# Fitting a minibinder to a GPW/gp25 family protein

How does a small protein grip a surface where greasy side chains sit among polar and charged ones? It must cover the former without stranding the latter away from water. That is the problem posed by a largely helical site on a GPW/gp25 family protein from uncultured Shewanella sp. The structures and binding effects described here are all computed, and none has been tested by experiment.

Target sequence: MHKSFPFQINQYGHIQEADDDKHLRDMMEQILFTIPGERVNRPEFGCGVQLLVFGSIQAEMLSVKQSMIQIELQKYLGHLMQLQAVNITAHESQLDILIRYLPFVGDQAKEVVFTR

Starting minibinder, 91 residues: DAEELWEELQSKKAEFRRLNRNRHNRNSEDYKTLASEIAAIGAKLYSVLEAELRRLERRGPGGGRRAREIERQMEEIVDILDEVFILLLDN

The two are predicted to dock like this:
Amino acid sequence: MHKSFPFQINQYGHIQEADDDKHLRDMMEQILFTIPGERVNRPEFGCGVQLLVFGSIQAEMLSVKQSMIQIELQKYLGHLMQLQAVNITAHESQLDILIRYLPFVGDQAKEVVFTR
Amino acid sequence: DAEELWEELQSKKAEFRRLNRNRHNRNSEDYKTLASEIAAIGAKLYSVLEAELRRLERRGPGGGRRAREIERQMEEIVDILDEVFILLLDN
Repeated sequence: MHKSFPFQINQYGHIQEADDDKHLRDMMEQILFTIPGERVNRPEFGCGVQLLVFGSIQAEMLSVKQSMIQIELQKYLGHLMQLQAVNITAHESQLDILIRYLPFVGDQAKEVVFTR
Repeated sequence: DAEELWEELQSKKAEFRRLNRNRHNRNSEDYKTLASEIAAIGAKLYSVLEAELRRLERRGPGGGRRAREIERQMEEIVDILDEVFILLLDN
């Protein structure tokens, strides 16, 4: 129980942090790109941000959607990380969603960009 | 603080709905600015309320009357932002 069990935990500790961060980013992707109503058991789930590229998008609509994304991320992930920033930029036919966050595990600020 | 943000949100929401009654107002810079302000205040207030709710839940399950009020306020914030986005989209 003593040394052998802690060594197994220590051996996997770094890999566990990387898997946890990948899982967090995977959840962010699901939150951003699931269209509301797409999940039968959770019809309110998702931001459907990819739909923004199919219409005429005014600057204020991007600003409001950015705030809605902040709320959705805080709602589902706020117990796992501190959300620091969400920025949406649109250029030509591309939408970039930048998220800055501080996972509670690992205590290192991170940044991810989702492009659609 | 949360109380001040809540009052500000309600005041700006009422003004946004007032402007929305007349199609002429829907293209004004005031209308557009107000929409963005409502969303920003809403997101900030949601974060503050969620943090307070977590603190209350750490004290024990259920959280009591204050926790239920916070949950209701958080749901109302989401509804307000949905309304603003839909109205901008229909414009």

The binder lays its helices 3 and 4 against the target, mainly from target E60 to G78. Each round mutates the parent, meaning the best binder so far.

## The center of the interface

Q: In round 1, is predicted binding lower or higher after A43V and F85H?

A: Much lower. In the parent, binder A43 rests on target S67, and binder F85 nestles among target L52, M61, V64, K65 and M68. The variant cannot be placed reliably on the target. A polar histidine may suit that mostly greasy patch poorly, though the two mutations are not separated.

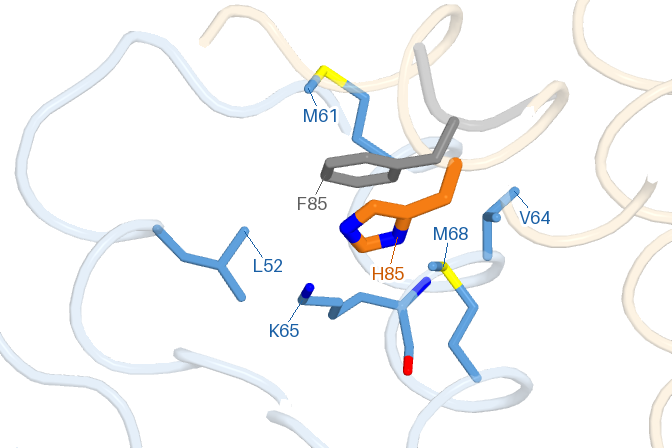
F85H overlaid on the parent's pose, with the old side chain gray, the new one orange, and target L52, M61, V64, K65 and M68 blue. Each close-up shows one of several predicted models, with close polar atoms joined by dashes; the text goes by what most predictions agree on, which may be fewer bonds.

Q: Do L81F and D82E leave binding intact in round 2?

A: No, they are predicted to impair it badly. On helix 4, binder F81 keeps leucine's contacts with target S67 and M68 and adds I71, while binder position 82 still only grazes target M68. However, binder E50 loses target Q74, and binder V84 loses target V64. The bulky ring may shift how the helices sit.

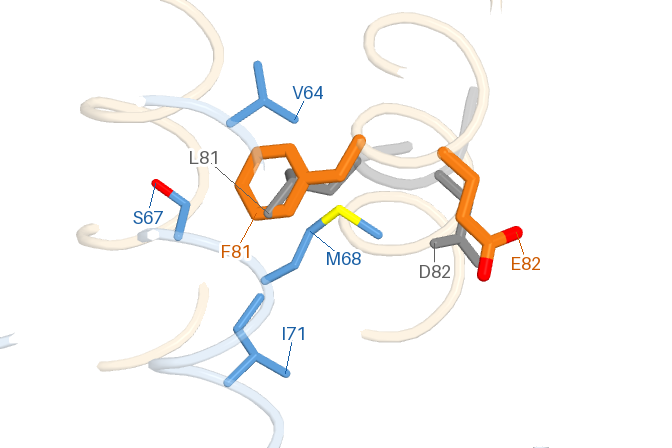
L81F and D82E beside target V64, S67, M68 and I71.

## Along helix 3

Q: Weaker or stronger: the round 3 binder with S36V and G42S?

A: Stronger, by prediction, and it becomes the parent. Binder S36 only brushes target E60 and S63, whereas valine packs against both. Binder position 42 stays at the fringe of target I71, and binder E50 loses its hydrogen bond to target Q74. Valine's added packing is a plausible cause, but neither mutation is tried alone.

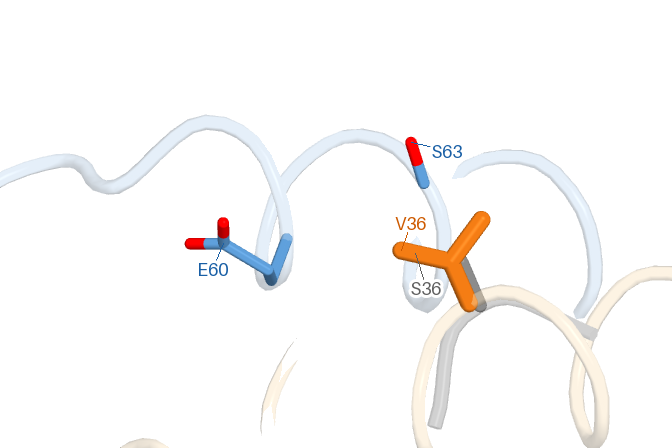
S36V beside target E60 and S63.

Q: True or false: the round 4 variant, A43V with L53H, would outperform the parent.

A: False, a tie is predicted, so the parent stays. Valine extends binder position 43 from target S67 to Q70 and I71, and binder E50 regains its hydrogen bond to target Q74. Binder position 53 has no lasting contact either way. The extra contacts bring no evident gain.

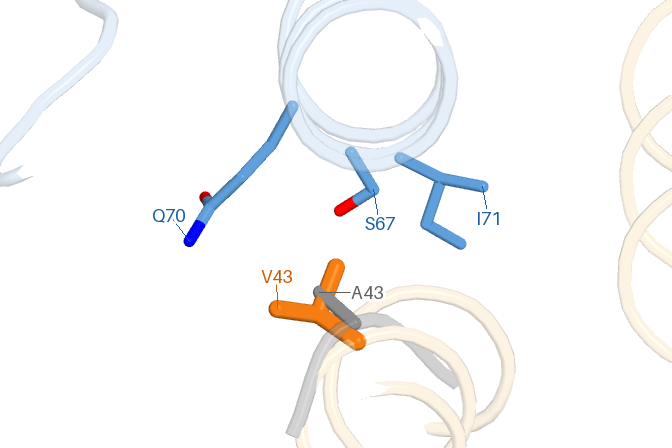
A43V beside target S67, Q70 and I71.

Q: For round 5, imagine the parent with only A43S and E50S changed. How would its affinity compare?

A: Predicted affinity is roughly unchanged. Binder S43 touches target Q70 as well as S67, while the short binder S50 hardly reaches target Q74, where glutamate packs. Binder L88 also slips off target V64. The glutamate appears dispensable here.

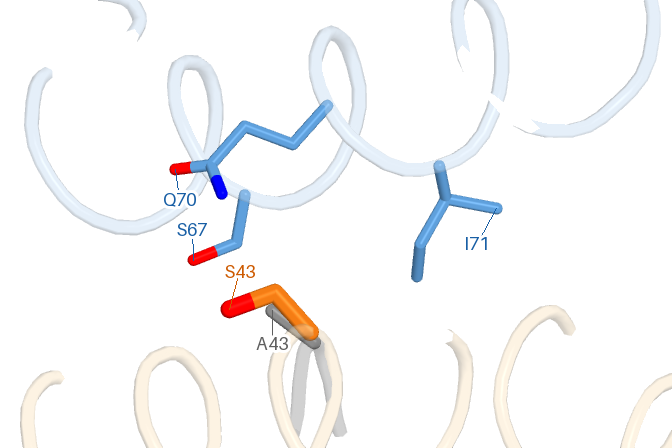
A43S beside target S67, Q70 and I71.

Q: Will the target be bound less tightly after R54D and D82K in round 6?

A: No, about equally tightly in the model. Binder R54 leans on target H79 in this parent, whereas aspartate merely skims target M1 and H2. Binder position 82 stays marginal to target M68. Binder E50 trades packing for a hydrogen bond with target Q74, and binder V84 and L88 lose target V64. Both charge reversals are peripheral, which may explain the tolerance.

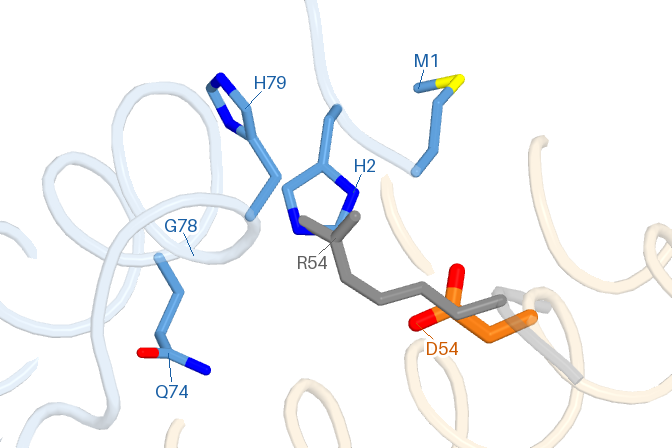
R54D with target M1, H2, Q74, G78 and H79.

Q: In round 7, is binding lower or higher after Y46F and E50Q?

A: Neither; the prediction is essentially the same. Binder F46 keeps tyrosine's contact with target I71 and adds Q74 and K75. Binder Q50 still lies against target Q74 and now hydrogen-bonds to its backbone. Neither the hydroxyl nor the negative charge seems necessary.

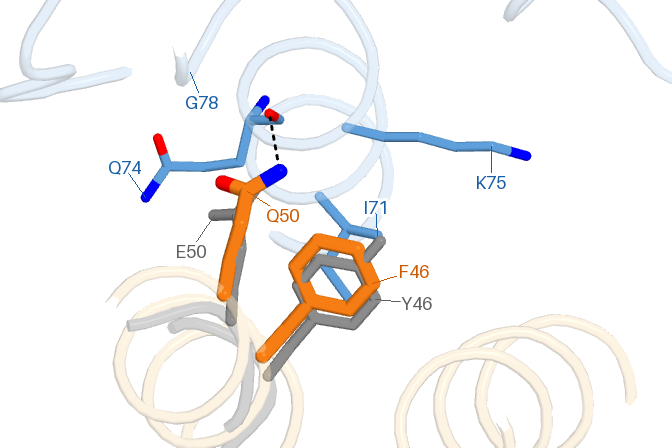
Y46F and E50Q beside target I71, Q74, K75 and G78.

Q: Do W6M and R54D leave binding intact in round 8?

A: Yes, predicted binding is essentially untouched. Binder position 6, on helix 1, has no stable target contact before or after. Binder D54 gives up arginine's contact with target H79, and binder V84 and L88 lose target V64. Again, the arginine appears to contribute little.

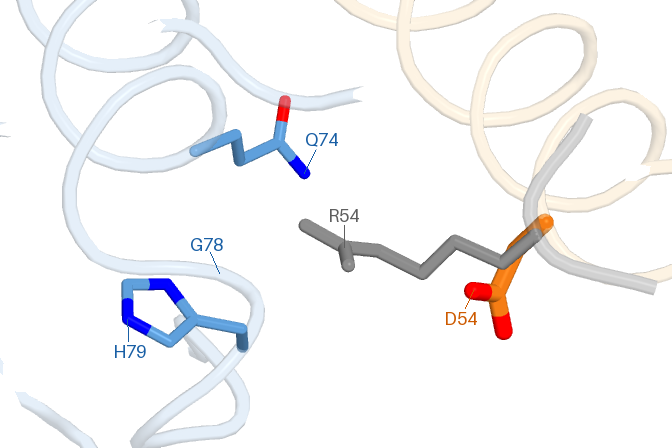
R54D with target Q74, G78 and H79.

## Around target V64, S67 and M68

Q: Weaker or stronger: the round 9 binder with A43S and F85D?

A: Weaker, the model predicts. Binder D85 keeps target M68 and forms a salt bridge with K65, but loses the ring's packing on target L52, M61 and V64. Binder S43 adds target I71, and new hydrogen bonds reach target Q58 and Q74. Since A43S is tolerated in round 5, the likely lesson is that these polar contacts cannot replace the ring.

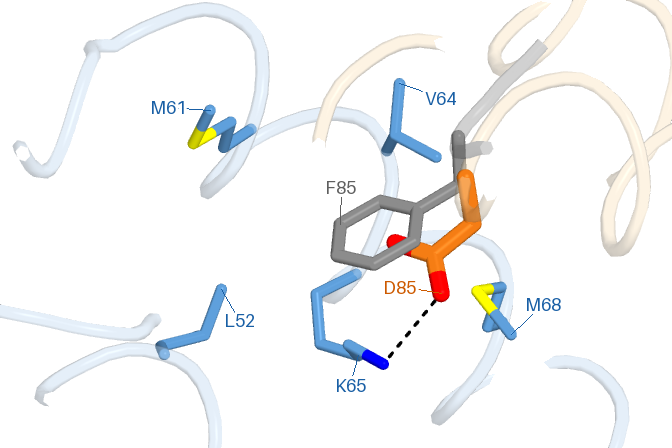
F85D with target L52, M61, V64, K65 and M68.

Q: True or false: the round 10 variant, A43I with L88I, would outperform the parent.

A: False, it is predicted to fall far short. In the parent, binder A43 meets target S67, and binder L88 covers target E60, M61 and V64. The variant finds no dependable pose, so contacts cannot explain the loss. Isoleucine branches close to the backbone and might fit awkwardly at either position.

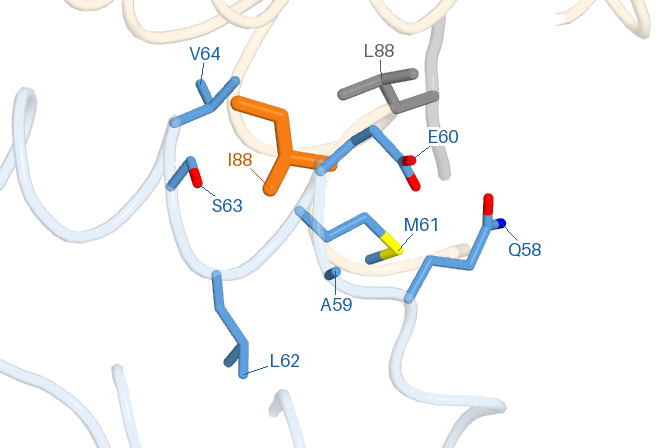
L88I overlaid on the parent's pose, with target residues Q58 through V64.

Q: For round 11, imagine the parent with Y46L and F85M. How would its affinity compare?

A: Predicted affinity is far lower. The binder gives up the ring on target I71 and the ring amid target L52, M61, V64, K65 and M68, and no trustworthy placement emerges. Both replacements are hydrophobic, which suggests that shape matters at one or both positions.

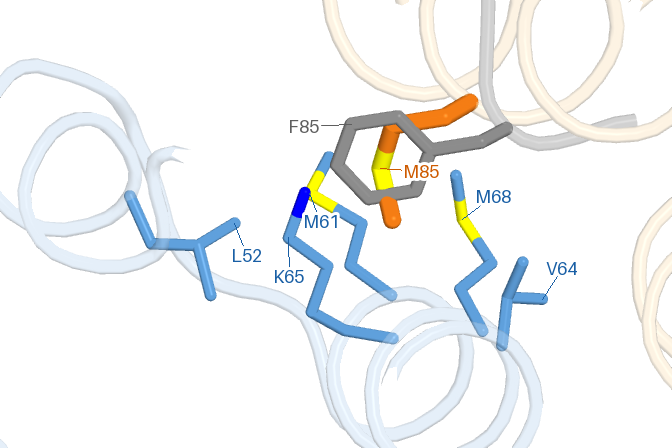
F85M with target L52, M61, V64, K65 and M68.

Q: Will the target be bound less tightly after A43L and L81I in round 12?

A: No, an equally tight hold is expected. Binder L43 adds target Q70 and I71 to S67, and binder I81 adds target I71 to S67 and M68. Hydrogen bonds to target Q58 and Q74 appear, but binder A39 loses its backbone bond to target S67, and binder L88 leaves target E60. Gains and losses may cancel.

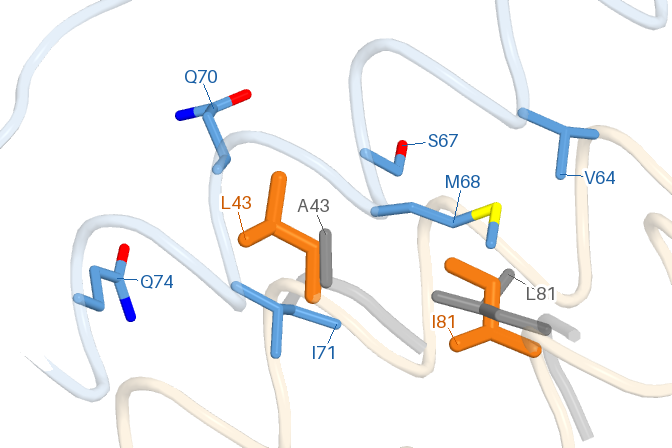
L81I and A43L beside target V64, S67, M68, Q70, I71 and Q74.

Q: In round 13, is binding lower or higher after F85L and L88Q?

A: Far lower, as modeled. Of the broad patch under phenylalanine, binder L85 retains only target V64. Binder Q88 just grazes target E60, where leucine covers E60, M61 and V64. This end of helix 4 loses much of its nonpolar packing, which probably explains the drop.

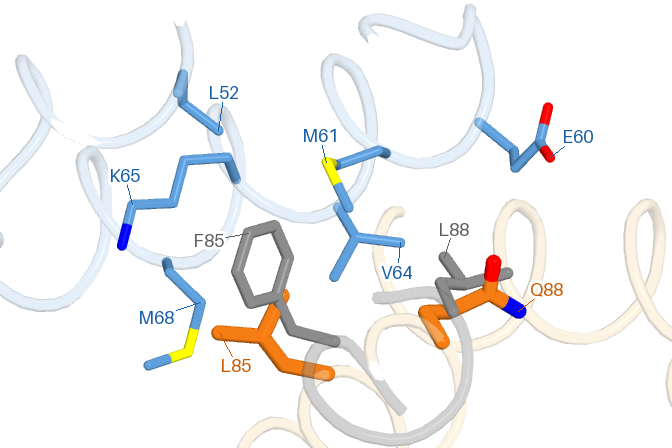
F85L and L88Q with target L52, E60, M61, V64, K65 and M68.

## The flanks of the interface

Q: Do A40M and S42A leave binding intact in round 14?

A: Yes, computed binding hardly moves. Before and after, binder position 40 only brushes target S67, as binder position 42 does target I71. The serine seems unnecessary, hinting that S36V matters more in round 3.

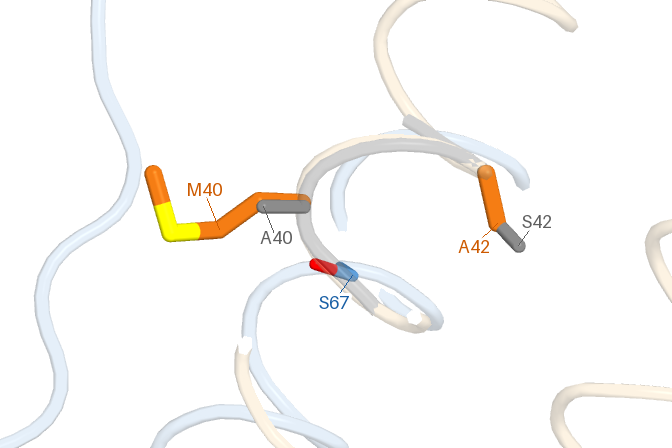
A40M and S42A with target S67.

Q: Weaker or stronger: the round 15 binder with A43V and D82W?

A: Stronger in the model, and it becomes the parent. Binder D82 scarcely reaches target M68, but tryptophan packs against it, against target L51, and against target loop residues P36 and C47. Binder V43 adds target I71, binder F85 gains target L51, and binder E50 again hydrogen-bonds to target Q74, while some packing on target S63, V64 and S67 is lost. A43V is part of a tie in round 4, so the large ring covering fresh nonpolar surface is the likelier cause, though it is never tried alone.

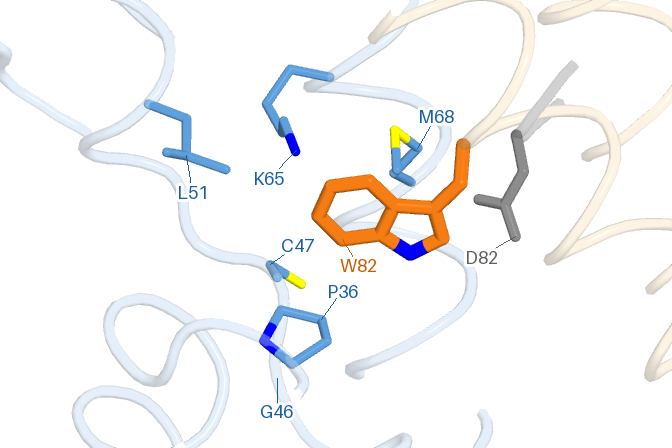
D82W beside target P36, G46, C47, L51, K65 and M68.

Q: For round 16, imagine this parent with W82K and F85W. How would its affinity compare?

A: Much lower affinity is predicted. Binder K82 abandons target P36, C47, L51 and M68 for a salt bridge with target E72, close to the like-charged target K75. Binder W85 keeps target V64, K65 and M68 but misses L51 and L52, and binder A39 loses its hydrogen bond. Lost nonpolar packing at either position could be responsible.

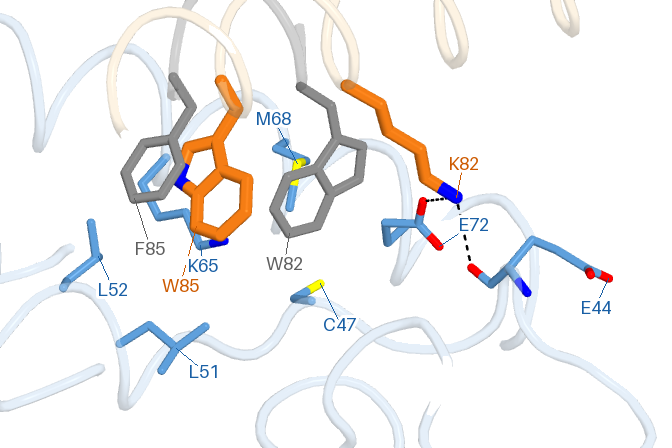
F85W and W82K with target E44, C47, L51, L52, K65, M68 and E72.

Q: True or false: the round 17 variant, V78D with L89N, would outperform the parent.

A: False, it is expected to underperform. On helix 4, binder V78 lightly touches target I71 and E72; aspartate pairs with target K75 but also nears the negative E72. Binder N89 still meets target M61, now with a polar side chain. Binder W82 and F85 lose target L51, and binder A39 loses its hydrogen bond. Repulsion and poorer hydrophobic cover may both contribute.

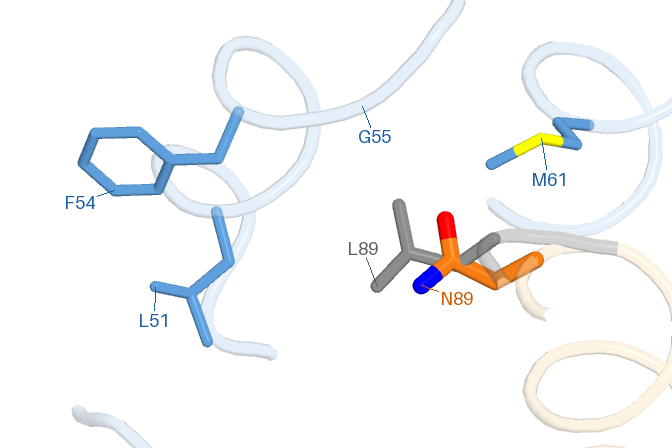
L89N with target L51, F54, G55 and M61.

## Where helix 3 meets target S67

Q: Will the target be bound less tightly after A39T and Y46Q in round 18?

A: Yes, far less tightly by prediction. Binder T39 stays on target V64 but exchanges alanine's backbone hydrogen bond to target S67 for a bond to S63. Binder Q46 still meets target I71, though without a ring. Binder V43 loses target I71, binder V84 loses target V64, and binder E50 loses its hydrogen bond. Crowding by threonine, the missing ring, or both could be at work.

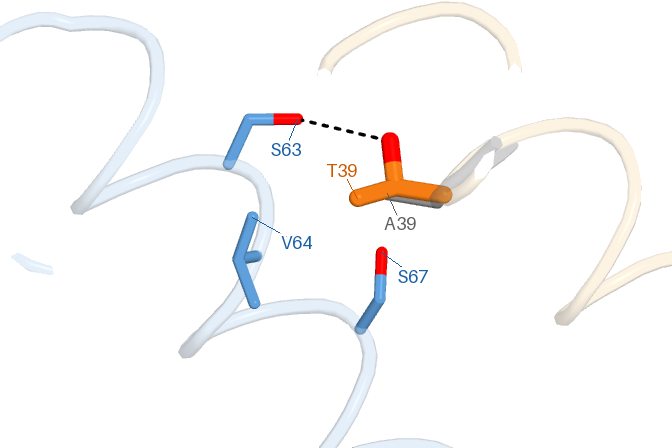
A39T beside target S63, V64 and S67.

Q: In round 19, is binding lower or higher after A39V and I77L?

A: Predicted binding is much lower. Binder V39 keeps target V64 but loses the backbone bond to target S67, and binder position 77, on helix 4, loses its faint touch on target I71. Binder V43 lifts off target S67 and I71, and binder E50 loses its hydrogen bond. Together with round 18, this suggests that a branched side chain at binder position 39 props helix 3 away.

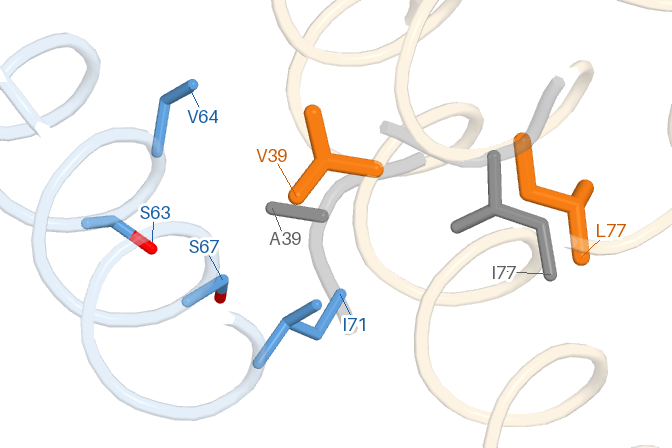
A39V and I77L with target S63, V64, S67 and I71.

## The whole interface

The best design is the round 15 variant, carrying S36V, G42S, A43V and D82W. It is predicted to bind far better than the start, with a confidently modeled interface.

Final sequence: DAEELWEELQSKKAEFRRLNRNRHNRNSEDYKTLAVEIAAISVKLYSVLEAELRRLERRGPGGGRRAREIERQMEEIVDILWEVFILLLDN

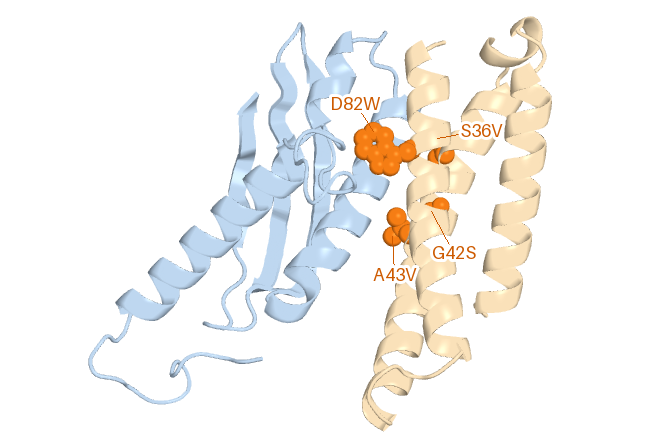
The final complex, with the target pale blue, the binder pale orange, and the side chains changed by S36V, G42S, A43V and D82W as orange spheres.

The predictions favor a binder whose helix 4 covers the target's nonpolar surface with well-fitted side chains. That means tryptophan at binder position 82 for target P36, C47, L51 and M68, phenylalanine at 85 for the patch around target L52, V64 and M68, and leucines at 88 and 89 against target M61. On binder helix 3, they favor valine at 36, a small alanine at 39 whose backbone bonds to target S67, and an aromatic ring at 46 over target I71. Binder position 43 accepts alanine, serine, valine or leucine, and positions 40, 42, 50 and 54 look permissive.

Because mutations come in pairs, the warnings are inferences. The predictions argue against replacing binder F85, putting branched residues at 39 or phenylalanine at 81, and trading helix 4's hydrophobic contacts for polar ones, even when a salt bridge results.